Q: What surface does the binder cover on this target, an XRE family transcriptional regulator from Skermanella?

The target sequence is MKTRSFRIDKRYYAYLRLVSDIKHALTQALAEEHAERGLTMADMARVLDVDRSHISRKLSGETNMTLETLADLAYALGRPVRVSLPPRDVESRQSGE

The starting antibody Fv is VH: QVQLQQPGTDLVKPGASVKLSCKASGYDITSYVMHWVKQRPGQGLEWIGNILPRKGTTNQNEKFKNKATLTVDKSSSTAYMHLSSLTSEDSAVYYCAILIPFGGYWGQGTTLTVSS VL: DIVMTQSQKFMSTSVGDRVSVTCKASQNVGSEVAWYQQKPGQSPKALIYSADLRNSGVPDRFTGSGSGTDFTLTISDVQSEDLTEYFCEQYYSRLSTFGGGTKLEIK

Backbone model:
Amino acid sequence: MKTRSFRIDKRYYAYLRLVSDIKHALTQALAEEHAERGLTMADMARVLDVDRSHISRKLSGETNMTLETLADLAYALGRPVRVSLPPRDVESRQSGE
Amino acid sequence: QVQLQQPGTDLVKPGASVKLSCKASGYDITSYVMHWVKQRPGQGLEWIGNILPRKGTTNQNEKFKNKATLTVDKSSSTAYMHLSSLTSEDSAVYYCAILIPFGGYWGQGTTLTVSS
Amino acid sequence: DIVMTQSQKFMSTSVGDRVSVTCKASQNVGSEVAWYQQKPGQSPKALIYSADLRNSGVPDRFTGSGSGTDFTLTISDVQSEDLTEYFCEQYYSRLSTFGGGTKLEIK
Repeated sequence: MKTRSFRIDKRYYAYLRLVSDIKHALTQALAEEHAERGLTMADMARVLDVDRSHISRKLSGETNMTLETLADLAYALGRPVRVSLPPRDVESRQSGE
Repeated sequence: QVQLQQPGTDLVKPGASVKLSCKASGYDITSYVMHWVKQRPGQGLEWIGNILPRKGTTNQNEKFKNKATLTVDKSSSTAYMHLSSLTSEDSAVYYCAILIPFGGYWGQGTTLTVSS
Repeated sequence: DIVMTQSQKFMSTSVGDRVSVTCKASQNVGSEVAWYQQKPGQSPKALIYSADLRNSGVPDRFTGSGSGTDFTLTISDVQSEDLTEYFCEQYYSRLSTFGGGTKLEIK
């Protein structure tokens, strides 16, 4: 029996990039708040009234998070979320990358 | 791929100062907290301190308060640790690293030898 | 300062065994603990963070556990390349500290 060929379309790659960007932004913010004022995952869990393992699991990026979860995490970090959908920059496609 | 590049060795005399470098590539140096770690031959890891490059905030182990000064040059994507008044006790490997929340990116370490 | 104590500096084991490296914090550090592996002449490599989360690319035989003050790194089915040194680290405080290290040796 042949293994089913898996083709990942551009929509799935866009999803994976967004997940990665959000995970990076959240973990970056936590590292900064920790270095600046000592914020821990335990502190975030206390603010959100959830178990600490919930925070760890969401920050690991293993599951898709809801917009509500993202808003909660950002709130616990004390950081606003800003969203933009910039127009495509066609000039960067020619950089040889 | 995040890379932290450190010179392999440096040899200095007692009483001198040295500025150890850690060049970041593959990421924006302002994106992460940079840590410095000391390891004497045959000994464990000793945390020196960290710097938040965006604001220049530092946290340091009290033991190194008057020994080490941490800075970042954003234009060259390079973190620095200045060690002053060197003694033989300062002979060690010094690592730069990005630790939390992703443990995982360490420089190769600079072996500093303080010898008369 | 929060002291991280690895009470055994050396531990003897054999390939295929299960071994547990322990680390005790001088105060409650929640789950803000990482484990590192260091081979001779190399930089440390992160194995575990948040006490029990495996870092990317780390084999399943490495398992972290514990919370509060008592933490354990367990290596099941020990391989020859695992016979090296392990450090715990707390990052609960803004002032991080490492344990003294535990060297795994062949029995």

A: A mostly helical patch, running from His24 through Ala31, Ala35 and Glu36, over a loop holding Gly38 and Thr40, and on to Arg52 and Ser56. Target residues have no prefix, while H: and L: mark the antibody's heavy and light chains, each numbered sequentially. Every structure and binding effect here is a computed prediction, not a measurement.

Q: In the opening round, does L:E32Q leave the predicted affinity intact?

A: No, it drops sharply. L:Glu32, in CDR-L1, lies at the edge of Thr40, Met41, Ala42 and Arg52. Glutamine keeps the shape but removes the negative charge, so attraction to Arg52 may matter. The variant has no reliable pose to confirm that.

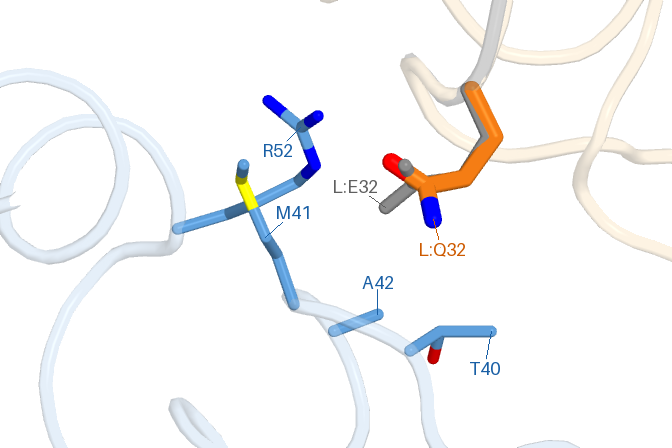
L:E32Q overlaid on the earlier pose near Thr40, Met41, Ala42 and Arg52, with the old side chain gray, the new one orange and target residues blue. Throughout, dashed lines are the polar contacts of just the one model drawn; the text goes by what most predictions agree on, which may be fewer bonds.

Q: Does L:E32W strengthen or weaken the modelled complex?

A: It weakens it greatly, again leaving the placement uncertain. Tryptophan adds bulk, but since the similarly sized glutamine also fares badly, the lost carboxylate is the simpler explanation. The starting design remains the current lead.

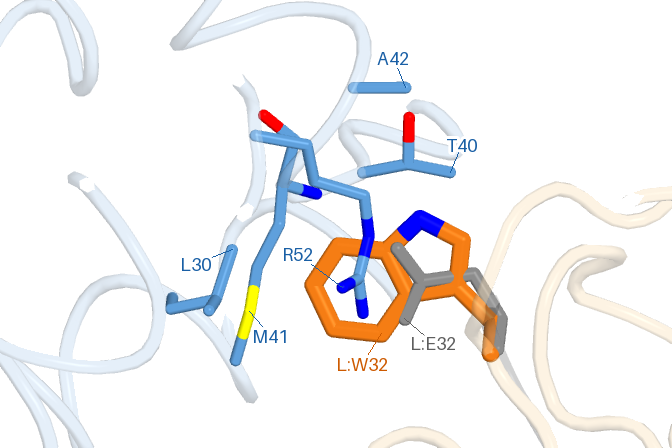
L:E32W overlaid on the earlier pose near Leu30, Thr40, Met41 and Arg52.

Q: Estimate whether H:P101L with L:L53I improves, impairs or maintains binding.

A: It likely maintains it. In CDR-H3, H:Pro101 grazes Thr27 and Ala31, whereas leucine rests against Leu30. In CDR-L2, isoleucine meets Ser56 just as L:Leu53 does. Both replacements stay nonpolar, and with no clear gain, neither is kept.

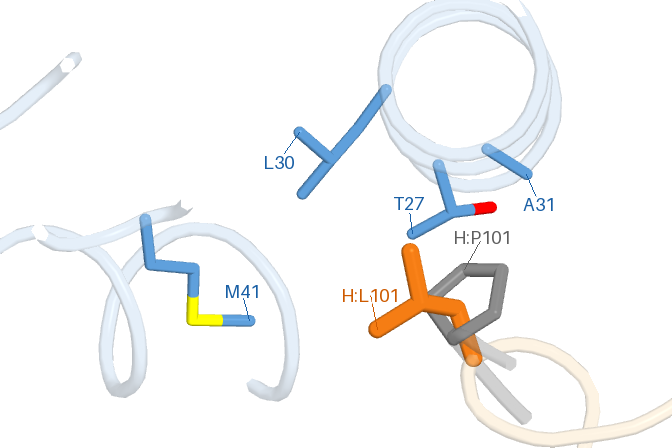
H:P101L beside Thr27, Leu30, Ala31 and Met41.

Q: True or false: H:L52I with L:R94K makes the antibody a weaker predicted binder.

A: False, it becomes a stronger one, and both replacements enter the current lead. In CDR-H2, H:Leu52 lies against Glu32, while isoleucine lies against Ala35 and Glu36. H:Val33 picks up Glu32, and H:Lys55 reaches Glu36. In CDR-L3, lysine preserves the arginine's hydrogen bond to the Glu36 backbone and its packing with Arg37 and Gly38. A snugger fit along the helix is plausible, but this round cannot divide the credit.

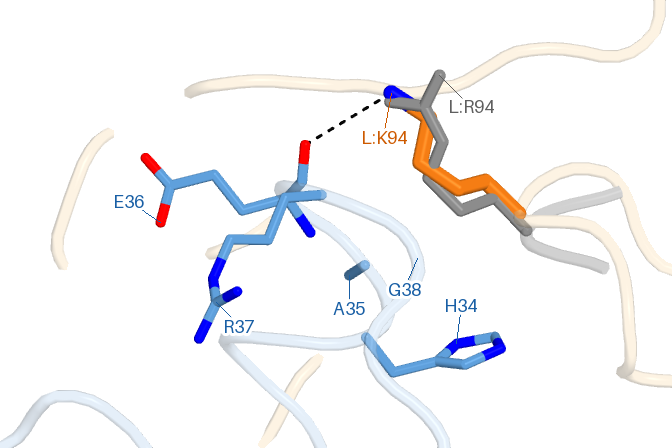
L:R94K beside His34, Ala35, Glu36, Arg37 and Gly38.

Q: Does the predicted affinity survive H:N50M with H:I52Y?

A: No, it falls steeply, and both are discarded. H:Asn50 only brushes Ala35, and H:Ile52 fits against Ala35 and Glu36. Larger side chains may crowd this part of the helix, though no dependable pose emerges to show it.

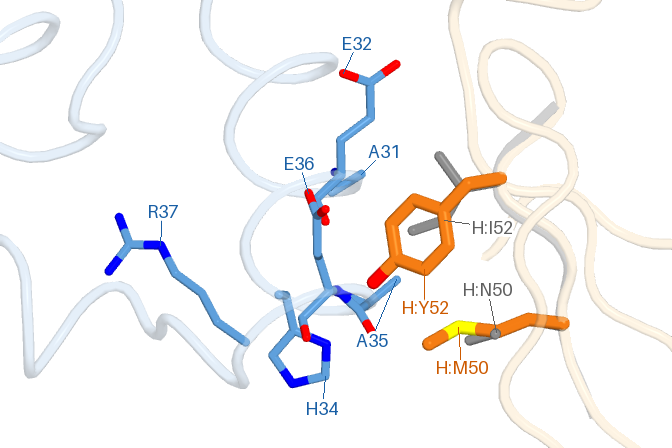
H:I52Y and H:N50M overlaid on the earlier pose near Glu32, Ala35 and Glu36.

Q: Is the modelled complex stronger or weaker with L:D52P?

A: Weaker, so the aspartate stays. L:Asp52, in CDR-L2, lightly touches Arg52. Proline makes no lasting contact, and H:Ile100 also loses its packing on His34. Removing a negative charge near the arginine could be responsible, as could proline's constraint on the loop backbone.

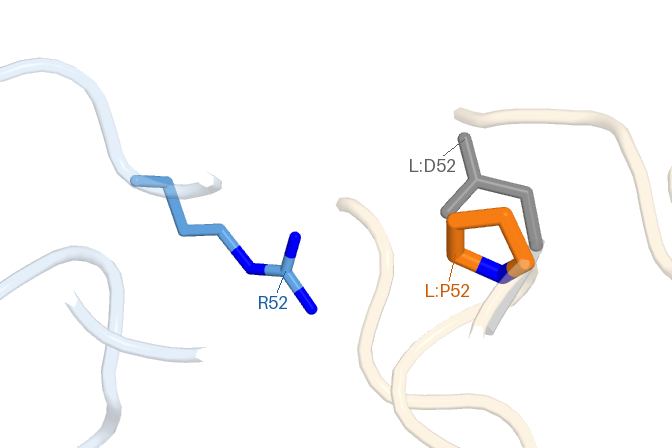
L:D52P near Arg52.

Q: What is your estimate for H:I100M: better, worse or unchanged binding?

A: Likely about unchanged, and it is not adopted. H:Ile100, in CDR-H3, sits against Ala31 and His34. The longer methionine keeps those and reaches Leu30, while L:Lys94 loses touch with Arg37. Either hydrophobic side chain seems to suit this spot.

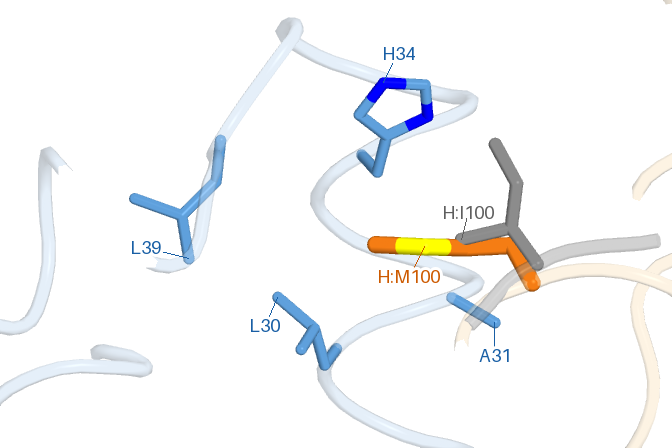
H:I100M among Leu30, Ala31, His34 and Leu39.

Q: True or false: H:D28T weakens predicted binding.

A: False, it strengthens it and joins the current lead. Neither aspartate nor threonine at this CDR-H1 position holds a steady contact with the target, and L:Lys94 loses its packing on Arg37, so the contacts do not explain the gain. An indirect effect on loop shape or overall charge is possible.

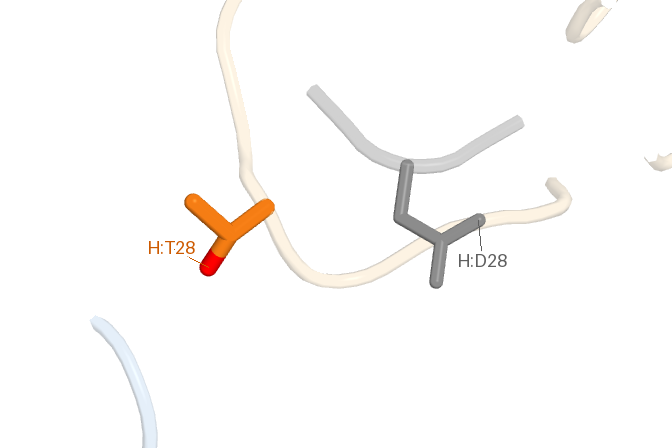
H:D28T, with the old binder overlaid on the new pose and no target residue near enough to draw.

Q: In the next round, do H:N59W and L:E32Y leave the expected affinity intact?

A: No, it drops a long way, with no trustworthy pose, and neither is kept. In the current lead, H:Asn59 hydrogen-bonds to the Ala35 backbone and L:Glu32 lies against Thr40. Large rings could disrupt both sites. The loss fits the earlier replacements of L:Glu32, so it says little about H:N59W alone.

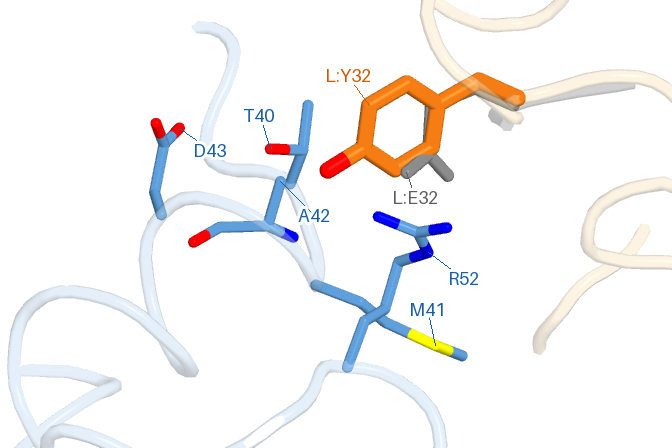
L:E32Y overlaid on the earlier pose near Thr40, Met41, Ala42 and Arg52.

Q: Do H:R54I and L:Y49F strengthen or weaken the predicted complex?

A: They weaken it greatly and are set aside. H:Arg54, in CDR-H2, forms salt bridges with Glu32 and Glu36, despite the like charge of nearby Arg79. Isoleucine has no stable contact there. At the framework position L:Tyr49, a faint contact with Ser56 gives way to phenylalanine's faint one with Met41. H:Val33 and H:Ile100 both lose Ala31, although L:Lys94 regains Arg37. The missing salt bridges are the likeliest cause, but they are not isolated.

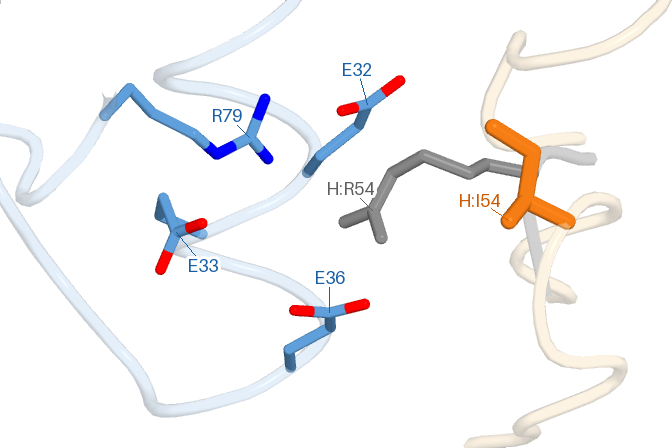
H:R54I near Glu32, Glu33, Glu36 and Arg79.

Q: Estimate the effect on binding of H:I100V with L:Y91S.

A: They likely impair it, so the current lead stands. Valine gives up H:Ile100's packing on Ala31 and His34 and merely skims Gln28, while H:Pro101 loses Thr27. Serine retains L:Tyr91's hydrogen bond to His34, which uses the binder's backbone. Valine may be too short where isoleucine and methionine both reach, though losing the tyrosine ring could also contribute.

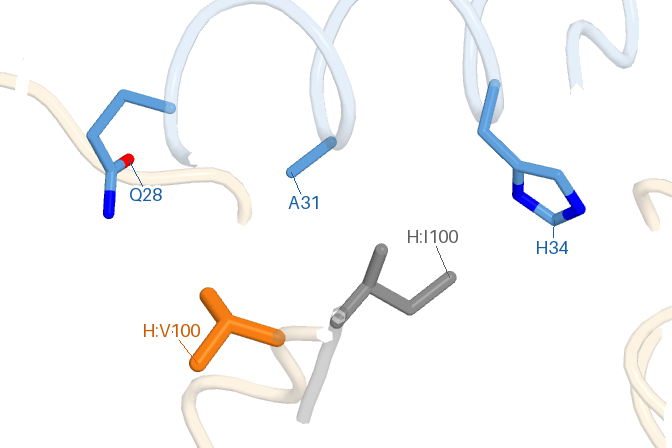
H:I100V near Gln28, Ala31 and His34.

Q: True or false: H:P101L with L:K94R gives a weaker predicted binder.

A: True, and neither is carried forward. H:Pro101 now nestles against Thr27, Leu30 and Met41, of which leucine keeps only Leu30. Arginine retains L:Lys94's Ala35 contact and bond to the Glu36 backbone, trading packing on Glu36 for Arg37 and Gly38. L:Tyr92 gains a backbone hydrogen bond to His34. The pair containing H:P101L was neutral earlier, so either proline matters more in this design or the return to arginine is costly.

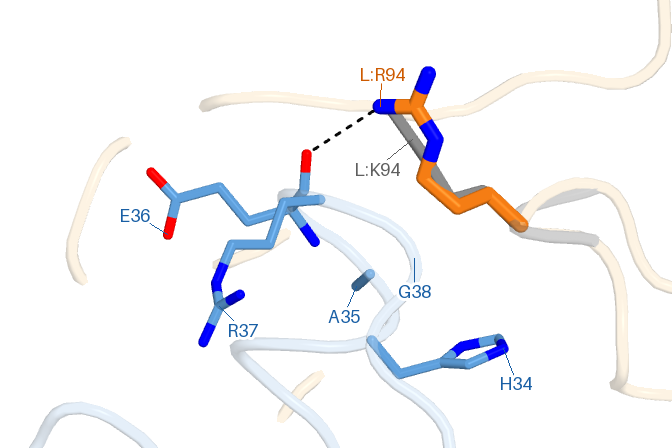
L:K94R beside Ala35, Glu36, Arg37 and Gly38.

Q: Does the modelled affinity hold up under L:Y49M with L:S93A?

A: No, it drops, and both are left behind. L:Tyr49 grazes Ser56, and L:Ser93, in CDR-L3, grazes His34. Neither new residue keeps a steady contact. Each replacement removes a hydroxyl beside a polar target residue, which may matter, though such light contacts make a thin explanation.

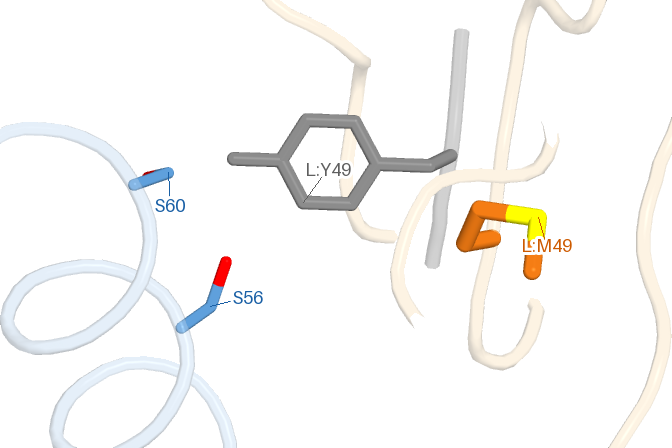
L:Y49M near Ser56 and Ser60.

Q: Do H:V33I and H:F102K tighten or loosen the predicted complex?

A: They loosen it severely, leaving no credible pose, and are dropped. H:Val33, in CDR-H1, fits against Ala31, Glu32 and Ala35, where an extra carbon may not fit. H:Phe102, in CDR-H3, covers Leu59 and Ser60, where lysine would put a charge against a partly hydrophobic surface. Either could account for the loss.

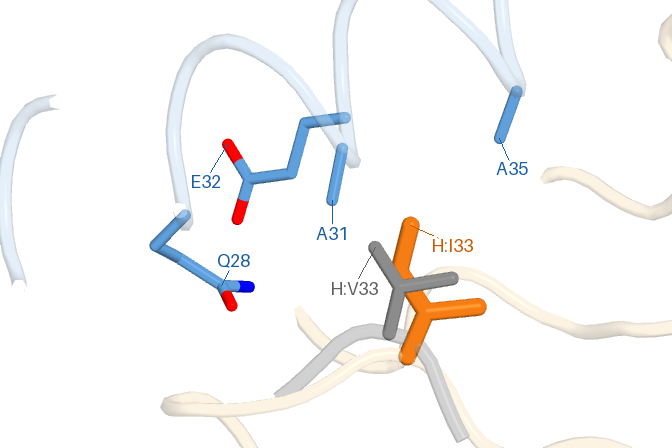
H:V33I near Gln28, Ala31, Glu32 and Ala35.

Q: Would you expect H:Y32Q with L:K94I to improve, impair or maintain binding?

A: They likely impair it badly, and the current lead is unchanged. H:Tyr32 lays its ring against His24, and glutamine has no ring to offer. L:Lys94 packs along Ala35 and Glu36 and bonds to the Glu36 backbone, whereas isoleucine's side chain cannot donate a hydrogen bond. With the pose unresolved, both explanations are inferences.

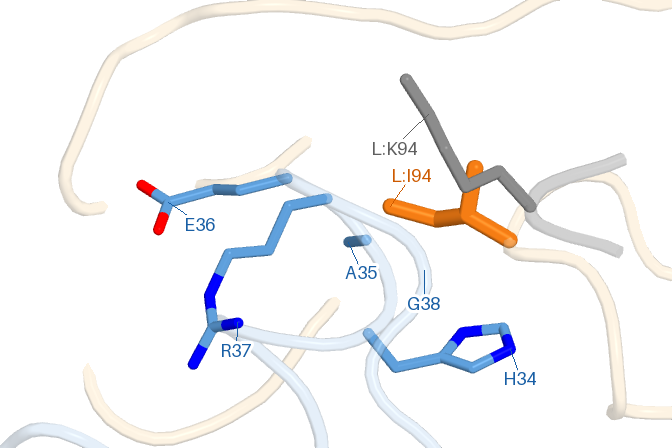
L:K94I overlaid on the earlier pose near Ala35, Glu36, Arg37 and Gly38.

Q: True or false: H:N50H lowers the predicted affinity.

A: True, so the asparagine stays. Histidine presses against Ala35, which H:Asn50 only brushes, and H:Phe102 gains Met41. The added contact does not explain a loss. Since the pair containing methionine here also fared poorly, this position may have little room for a larger residue.

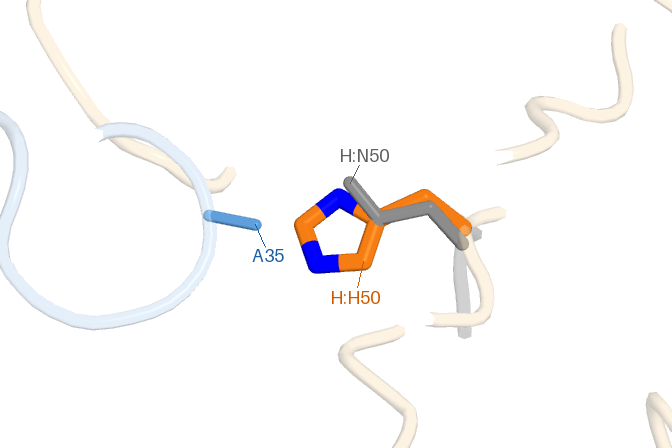
H:N50H beside Ala35.

Q: Do H:S31G and L:Y49H leave the predicted affinity intact?

A: It actually increases, and both join the current lead. L:His49 hydrogen-bonds to Ser56 and packs against Met41, whereas tyrosine only grazes Ser56. H:Phe102 also gains Met41. In CDR-H1, glycine keeps H:Ser31's light touch on Gln28 and adds one on Glu32. A compact polar ring may suit Ser56 better than tyrosine, phenylalanine or methionine, though the glycine could share the credit.

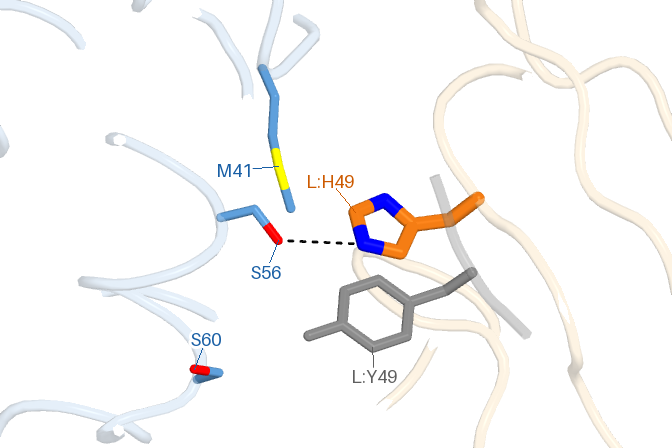
L:Y49H beside Met41, Ser56 and Ser60.

Q: Which design comes out best overall?

A: The one carrying H:D28T, H:S31G, H:L52I, L:Y49H and L:R94K. It is predicted to bind far better than the start, with a confidently modelled interface.

Its sequence is VH: QVQLQQPGTDLVKPGASVKLSCKASGYTITGYVMHWVKQRPGQGLEWIGNIIPRKGTTNQNEKFKNKATLTVDKSSSTAYMHLSSLTSEDSAVYYCAILIPFGGYWGQGTTLTVSS VL: DIVMTQSQKFMSTSVGDRVSVTCKASQNVGSEVAWYQQKPGQSPKALIHSADLRNSGVPDRFTGSGSGTDFTLTISDVQSEDLTEYFCEQYYSKLSTFGGGTKLEIK

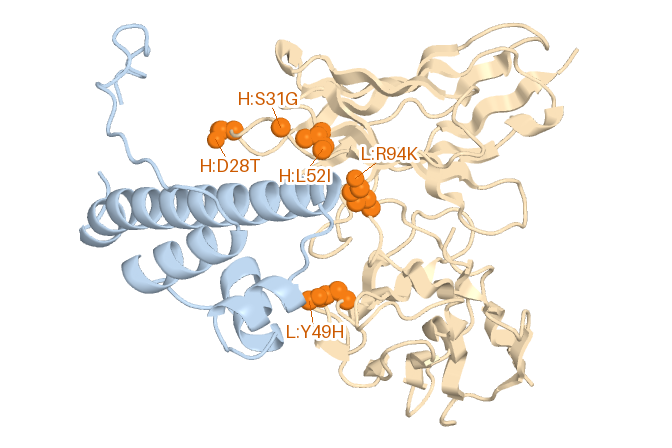
The whole final complex, with the target pale blue, the binder pale orange and side chains that differ from the start as orange spheres.

Q: What does this target want from a binder?

A: The predictions favor close nonpolar packing along the helix from Thr27 to Ala35 and onto Met41 and Leu59. That comes from compact H:Val33, H:Ile52 and H:Pro101, an isoleucine or methionine at H:100, and aromatic H:Phe102. H:Tyr27 covers Asp21 and His24.

Around that core, they favor complementary charges: H:Arg54 facing Glu32 and Glu36, H:Lys55 facing Glu36, and L:Asp52 forming a salt bridge with Arg52, with L:Glu32 nearby against Thr40. Hydrogen bonds run from H:Asn59 and L:Lys94 to the target's backbone, from L:His49 to Ser56, and from the backbones of L:Tyr91 and L:Ser50 to His34 and Arg52, respectively.

They most clearly disfavor replacing L:Glu32 with a neutral residue, putting proline at L:52 or histidine at H:50. Evidence from paired replacements also argues against removing the charge at H:54 or L:94, shortening H:100, placing a charge at H:102 or adding bulk against Ala35.